# Reading the interface of a minibinder for a Rad60/SUMO-like domain

Target, a Rad60/SUMO-like domain-containing protein from Caenorhabditis: MSKVEVVEEPRKLAVRVIKQNHLEIHYFIKPNTPMRLLKRQFARELAMDINKLCFLFGEHFVAFNDTAEKMGLRNLDVIRVFEIAVEQPGVYGVVQKRRTAE

Starting minibinder, 84 residues: QKKRKKLSLEELKKEIQKVLKNGFSPDELVQLTIQKKGGKLYWFFASNGNSPEVKKKEQKIAKILQSASDLSIEEIIEILLEAL

This is the structural model for those sequences.
């Protein structure tokens, strides 16, 4: 008995994106959808600067050009979202804008 | 199925597929937002698309899912995965 397995066709999966006690969104994406779409939309829904958020799948940071297939995400896998606590130069941009009230 | 004229899961999938005839474009992100209020889970179906055609599809899909008001979140995800 022989069976030719078809190479997996692009099909959608549901990825659960959770910022605990704040926001949970399930995104229906293709295996090759760039994670930047998901990250940008989730930040938009939080009304937060994406640069203040960290997206994790297990121990792996989710990069803009990652995809579910590259990361090994499966249906209903969880991406957890955390706020970055370290203050960095981007925060000074707000002060700069006010001081340059040109 | 708990209500009169309630569609089966398979029928719901077919109704949603009819609305999605050409689907969403590859750059449209379809989402299901989950909200907890008073110990109950609520859901909201949407996408990031803004065209009138996309908004019409969103509304039709939401209405179909709402017609089966006893669906679990897991059942809704299954329906959407198979229809999208």
């Amino acid at each position: 008995m022989s069976k030719v397995e078809v190479v997996e066709e692009p099909r959608k999966l549901a990825v659960r994106v959770i910022k605990q006690n704040h926001l949970e969104i399930h995104y229906f994406i293709k295996p090759n959808t760039p994670m930047r779409l998901l990250k940008r939309q989730f930040a938009r829904e939080l009304a937060m600067d994406i640069n203040k958020l960290c997206f994790l799948f297990g121990e792996h940071f989710v990069a803009f050009n990652d995809t579910a297939e590259k990361m090994g995400l499966r249906n209903l896998d969880v991406i957890r979202v955390f706020e970055i606590a370290v203050e960095q130069p981007g925060v000074y941009g707000v002060v700069q804008k006010r001081r340059t009230a040109e | 199925q708990k209500k009169r004229k309630k569609l089966s899961l398979e029928e719901l999938k077919k109704e949603i597929q009819k609305v999605l005839k050409n689907g969403f474009s590859p750059d449209e992100l379809v989402q299901l937002t989950i909200q907890k209020k008073g110990g109950k889970l609520y859901w909201f179906f949407a996408s990031n698309g803004n065209s009138p055609e996309v908004k019409k599809k969103e509304q039709k899909i939401a209405k179909i899912l709402q017609s089966a008001s006893d669906l679990s979140i897991e059942e809704i995800i299954e329906i959407l995965l198979e229809a999208l």

The site centered on the target strand from Glu24 to Phe28, flanked by helical Gln41 and Glu45 and by Leu13, Ala14 and Leu76. Binder residues 30, 32 and 34 paired with that strand through backbone hydrogen bonds, while the binder's third helix and tail covered target Phe28.

All structures and binding effects here were computed, not measured. Each step changed the template, meaning the best binder so far.

## 1. Positions 28 and 78

Changing glutamate 28 to aspartate and glutamate 78 to methionine gave a predicted loss. Neither the loop position nor the helix position touched the target steadily, before or after, so contacts left the result unexplained.

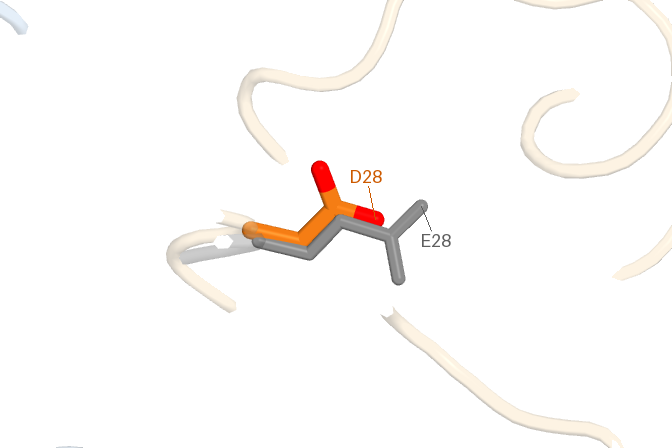
Binder glutamate 28 to aspartate, with the old side chain gray, the new orange, and no target residue (otherwise blue) close enough to draw. In every panel, a dashed line is a polar contact in that particular model; some don't hold up in repeat predictions, and the text doesn't count them.

## 2. Positions 31 and 67

Glutamine 31 to alanine, with serine 67 to alanine, was predicted to be very harmful. On the binder's first strand, Gln31 had packed against target Ile25 and Tyr27 and hydrogen-bonded to Glu45. Alanine reached only Tyr27. Position 67 lay outside the interface, making the shortened glutamine the likelier cause.

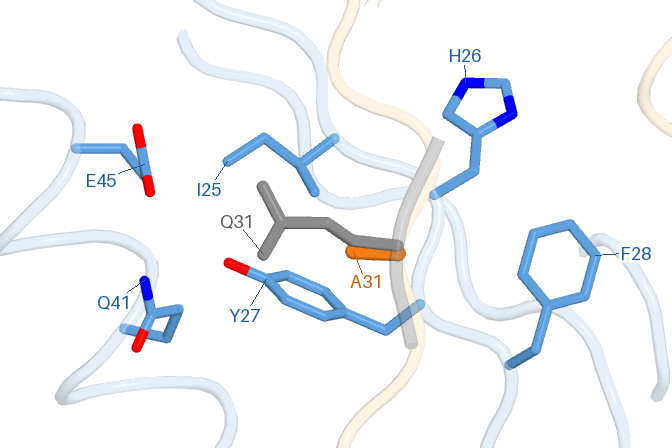
Binder glutamine 31 to alanine, near target Ile25, Tyr27 and Glu45.

## 3. Positions 30 and 81

Valine 30 to lysine and leucine 81 to tryptophan made the design far inferior by the score. No reliable binding arrangement emerged. Both original residues had touched target Phe28, and the helical leucine also met Leu13 and Ala14, where tryptophan may have been too bulky.

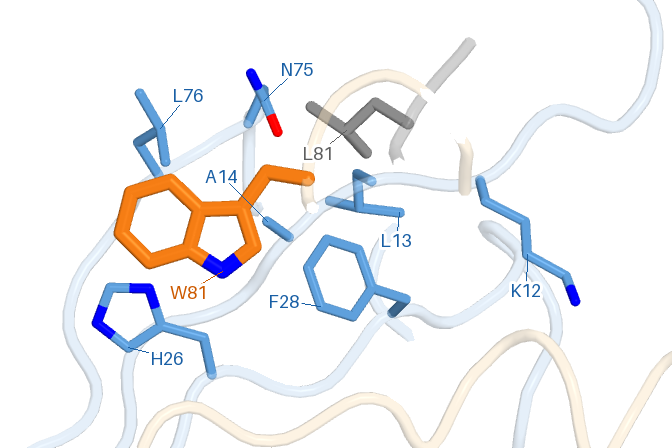
Binder leucine 81 to tryptophan, overlaid on the earlier pose near target Leu13, Ala14 and Phe28.

## 4. Positions 25, 30 and 33

Serine 25 to lysine, valine 30 to glutamine and threonine 33 to isoleucine brought a predicted gain and became the template. Binder Gln30 kept the backbone bond and packing with target Phe28, and position 25 stayed out of contact. Binder Ile33 still met target Ile25, plausibly a better hydrophobic match than threonine. Binder Gln31 also gained a hydrogen bond to target Tyr27, and binder Asn48 reached target Gln41.

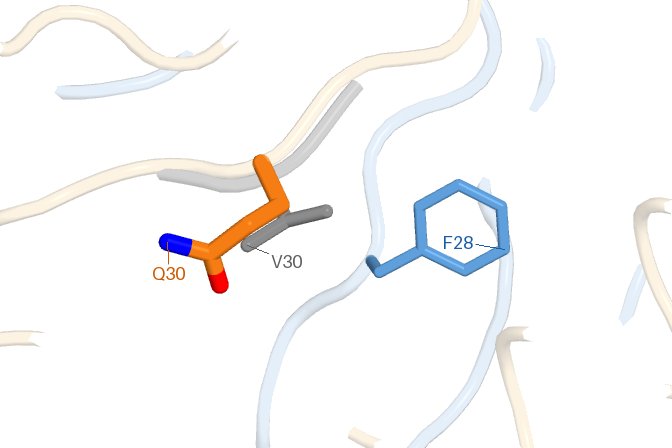
Binder valine 30 to glutamine, beside target Phe28.

## 5. Positions 6 and 31

A large predicted loss followed lysine 6 to asparagine and glutamine 31 to alanine. The model could not place this binder with confidence. Its Lys6 had made no steady contact, whereas Gln31 had hydrogen-bonded to target Tyr27 and Glu45, so suspicion again fell on losing the glutamine.

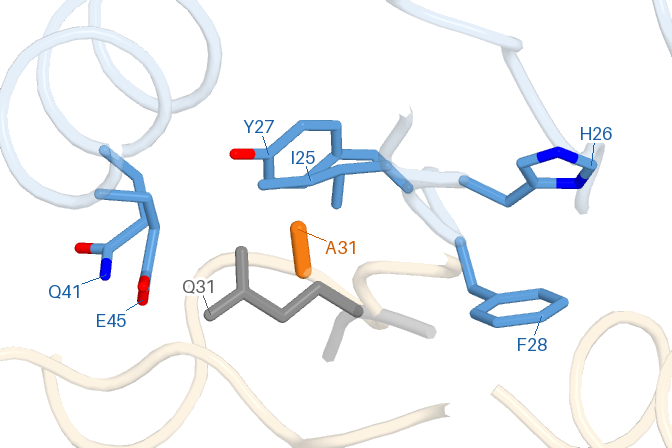
Binder glutamine 31 to alanine, overlaid on the earlier pose near target Tyr27 and Glu45.

## 6. Positions 26 and 77

Proline 26 to aspartate and isoleucine 77 to threonine were together predicted to be helpful, and both were carried forward. The aspartate gave a previously noncontacting loop position a salt bridge to target Lys30. The threonine preserved the helix's packing on target His26 and Phe28 and added a hydrogen bond to His26. Either polar pairing could have outweighed the lost contact between binder Leu81 and target Ala14.

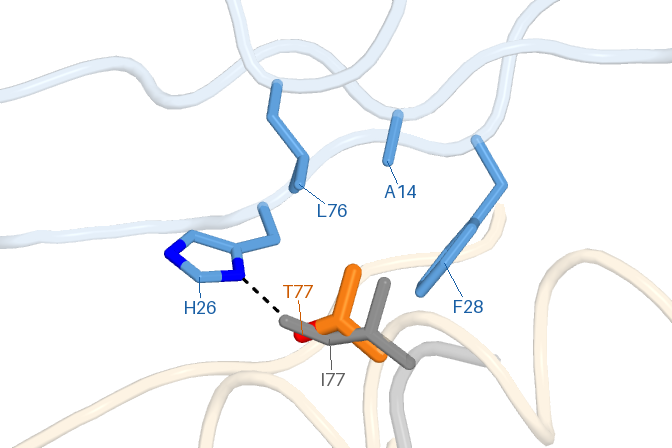
Binder isoleucine 77 to threonine, near target His26 and Phe28.

## 7. Positions 30 and 84

With glutamine 30 to valine and leucine 84 to tryptophan, the design was inferior by the score. Valine kept the backbone bond to target Phe28 but lost glutamine's packing there and its hydrogen bond to target Lys12. The terminal tryptophan retained Phe28 and added packing and a backbone hydrogen bond with Lys12, evidently without rescuing the pair.

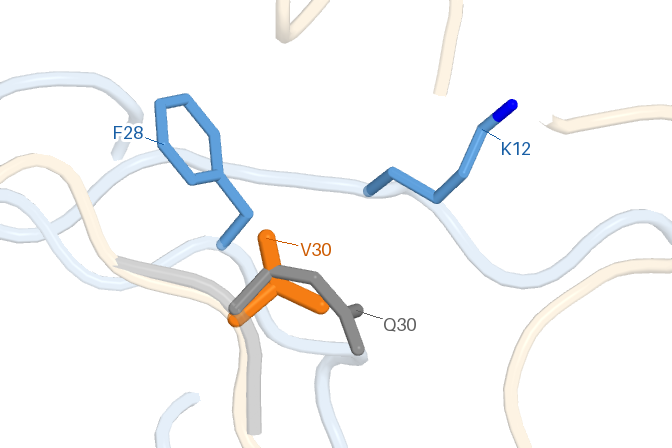
Binder glutamine 30 to valine, near target Lys12 and Phe28.

## 8. Positions 32, 48 and 78

Leucine 32 to histidine, asparagine 48 to leucine and glutamate 78 to tyrosine produced a large predicted loss. Binder His32 still touched target Phe28 but lost the backbone bond to His26, suggesting disturbed strand pairing. Binder Leu48 packed more fully on target Gln41, but position 78 gave up a hydrogen bond to target Asn75, and the salt bridge to target Lys30 disappeared.

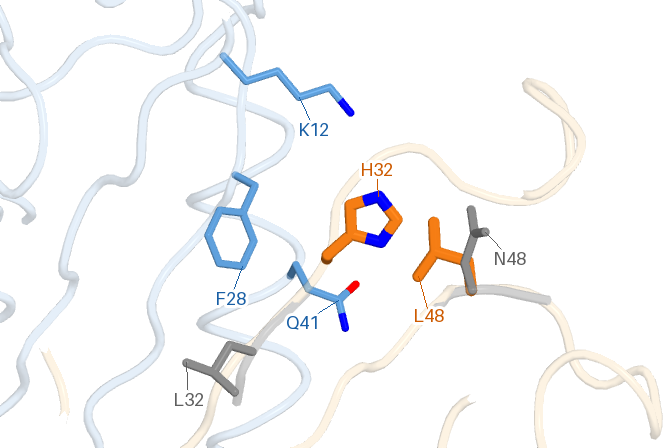
Binder leucine 32 to histidine and asparagine 48 to leucine, with the old binder overlaid on the new pose near target Phe28 and Gln41.

## 9. Positions 30 and 32

Glutamine 30 to methionine, paired with leucine 32 to histidine, was predicted to be strongly harmful. Both positions lost their backbone bonds and only grazed the target strand, and the hydrogen bond to target Lys12 vanished. Histidine at 32 had now twice accompanied weakened pairing, though never as a lone change.

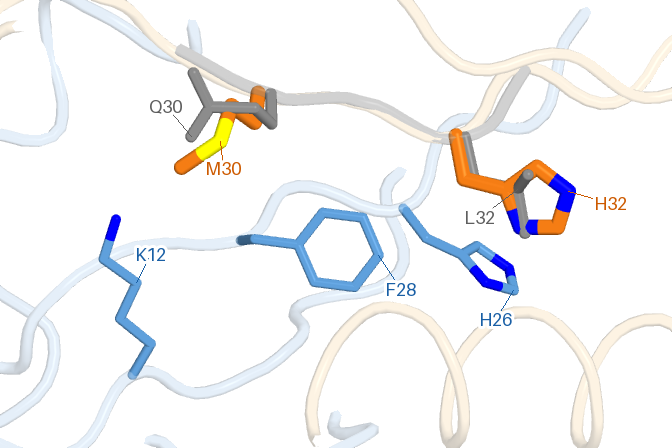
Binder glutamine 30 to methionine and leucine 32 to histidine, near target Lys12, His26 and Phe28.

## 10. Positions 30, 45 and 80

Glutamine 30 to arginine, phenylalanine 45 to histidine and leucine 80 to alanine were far inferior by the score. Arginine held target Phe28 but lost the bond to Lys12, a like charge. Binder His45 lost a marginal Phe28 contact, while the smaller Ala80 still touched that ring. Thinner hydrophobic cover may have mattered, despite a new salt bridge from binder Glu74 to target Arg16.

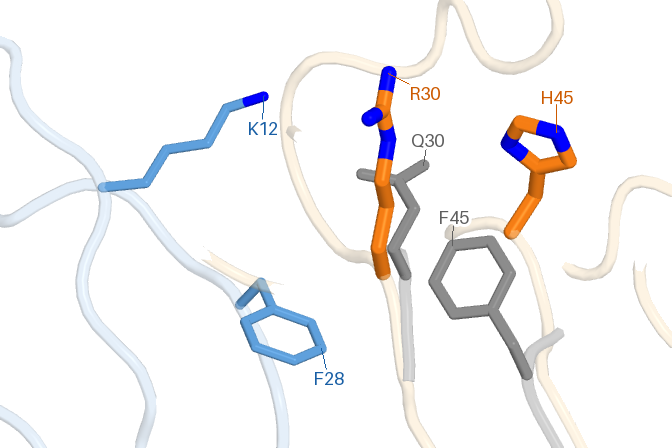
Binder glutamine 30 to arginine and phenylalanine 45 to histidine, near target Lys12 and Phe28.

## 11. Positions 32 and 84

The predicted loss from leucine 32 to tryptophan and leucine 84 to glutamine was large. Tryptophan preserved the backbone bond but packed on target His26 instead of Phe28. Glutamine also left Phe28, hydrogen-bonding to target Lys12. Removing two leucines from that aromatic ring probably cost more than the new contacts returned.

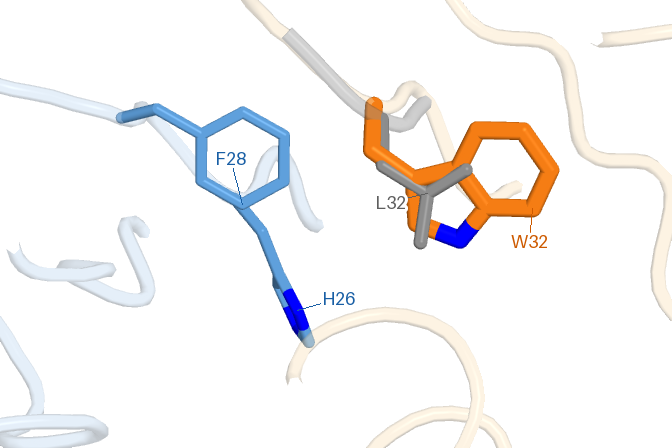
Binder leucine 32 to tryptophan, near target His26 and Phe28.

## 12. Positions 32 and 77

Leucine 32 to threonine and threonine 77 to valine were predicted to do considerable harm. The shorter Thr32 stayed paired with the target strand but no longer reached its Phe28. Binder Val77, similar to threonine in shape but lacking the hydroxyl, kept its packing and lost the hydrogen bond to target His26. Either loss could have contributed.

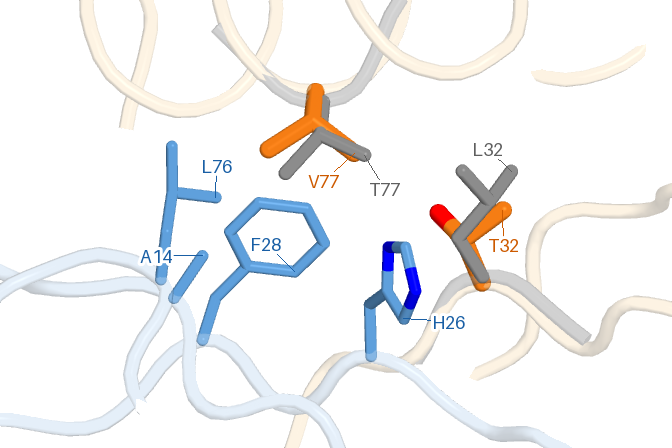
Binder threonine 77 to valine and leucine 32 to threonine, near target His26 and Phe28.

## 13. Positions 30 and 44

Glutamine 30 to proline and phenylalanine 44 to arginine proved superior by the score, giving a new template. Proline lost the side-chain contacts with target Lys12 and Phe28 but kept the backbone bond, and may have stiffened the loop. On the second strand, arginine formed a salt bridge to target Glu45, where phenylalanine had made no steady contact. Binder Gln31 meanwhile traded its hydrogen bonds with target Tyr27 and Glu45 for one with Gln41.

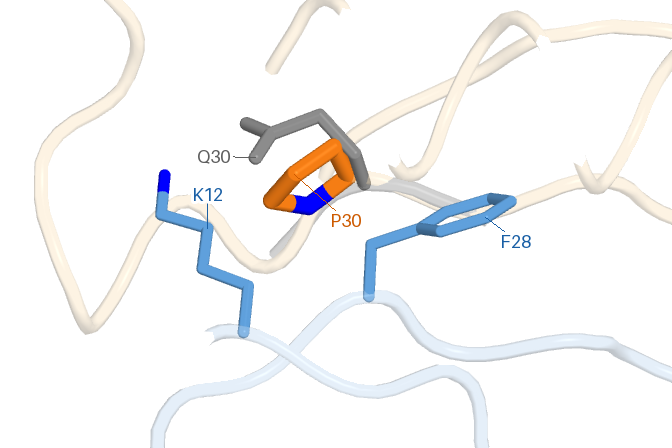
Binder glutamine 30 to proline, near target Lys12 and Phe28.

## 14. Positions 31 and 63

Glutamine 31 to alanine, with lysine 63 to glutamate, was predicted to be harmless, leaving the template in place. Alanine kept only target Tyr27, losing Ile25 and Gln41, while position 63 made no steady contact. Unlike in steps 2 and 5, binder Arg44 now engaged target Glu45, which may have made the glutamine dispensable.

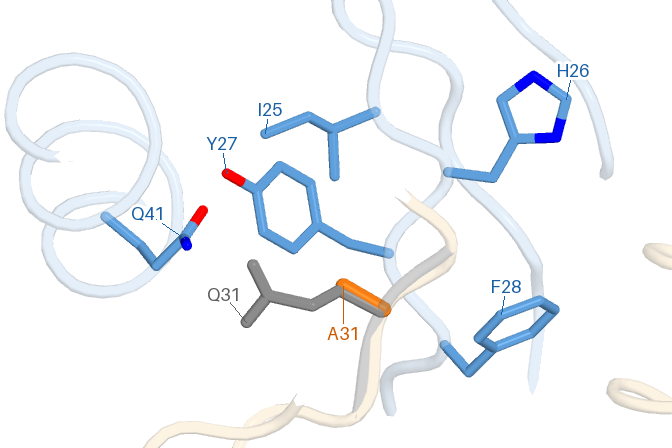
Binder glutamine 31 to alanine, near target Ile25, Tyr27 and Gln41.

## 15. Positions 29, 33 and 34

Leucine 29 to asparagine, isoleucine 33 to threonine and isoleucine 34 to methionine led to a large predicted loss. No dependable complex was modelled. Binder Leu29 had nestled against target Tyr27, Leu37, Leu38 and Gln41, a largely hydrophobic patch probably ill suited to asparagine. The isoleucines had packed along target Glu24 to His26, so blame could not be assigned to one change.

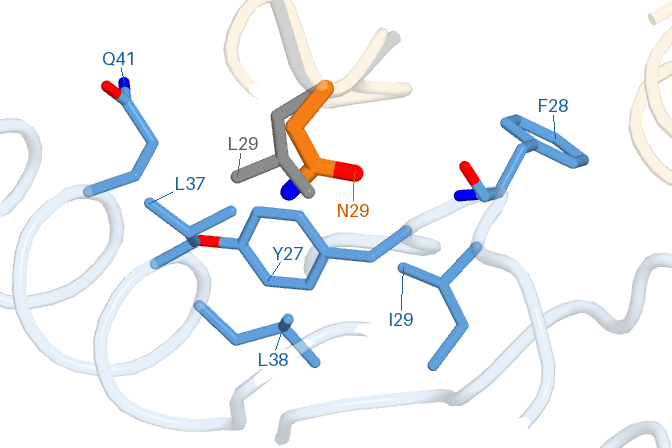
Binder leucine 29 to asparagine, overlaid on the earlier pose near target Tyr27, Leu37, Leu38 and Gln41.

## 16. Positions 30, 32 and 81

Proline 30 to tyrosine, leucine 32 to glutamine and leucine 81 to glutamine left the score about level and were not kept. Both backbone bonds survived. Binder Gln32 still packed on target Phe28 and added a hydrogen bond to His26, while binder Gln81 retained Leu13 and Phe28 and bonded to the target's Lys12 backbone. Glutamine apparently had enough reach to stand in for leucine.

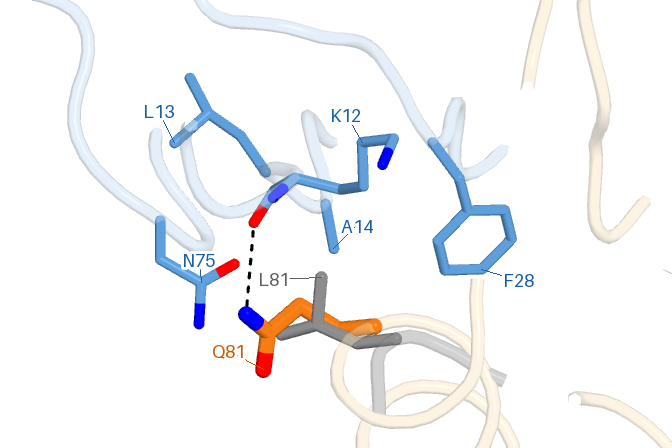
Binder leucine 81 to glutamine, near target Lys12, Leu13 and Phe28.

## What the target favored

The best design came from step 13. It carried Lys25, Asp26, Pro30, Ile33, Arg44 and Thr77, and was far superior to the start by the score, with a confidently modelled interface.

Final sequence: QKKRKKLSLEELKKEIQKVLKNGFKDDELPQLIIQKKGGKLYWRFASNGNSPEVKKKEQKIAKILQSASDLSIEEITEILLEAL

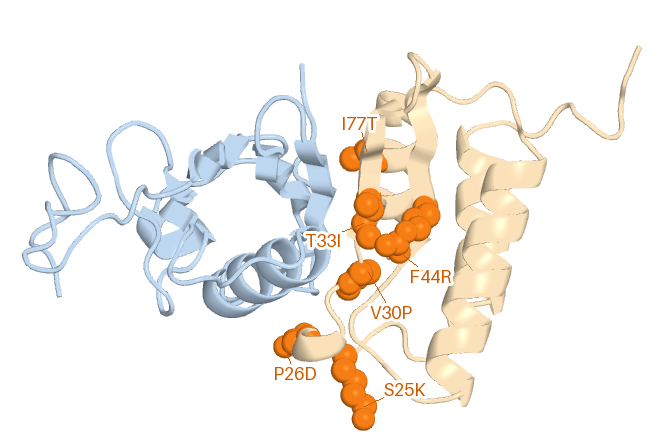
The final complex, with the target pale blue, the binder pale orange and side chains differing from the start as orange spheres.

The predictions favored backbone pairing from binder positions 30, 32 and 34, supported by hydrophobic Leu29, Ile33 and Ile34. Target Phe28 was best covered by medium-length side chains at binder positions 32, 80, 81 and 84, chiefly leucine, although glutamine was tolerated at 32 and 81.

Around that core, the favored designs matched polar partners: binder Asp26 with target Lys30, Arg44 with target Glu45, and Thr77 with target His26. Binder Gln31 seemed important until the template acquired Pro30 and Arg44.

Since changes always came in groups, individual preferences remained inferences. The predictions argued against histidine, tryptophan or threonine at 32, tryptophan at 81, positive charge at 30, and polar replacement of Leu29, and more generally against loosening the strand pairing or uncovering target Phe28.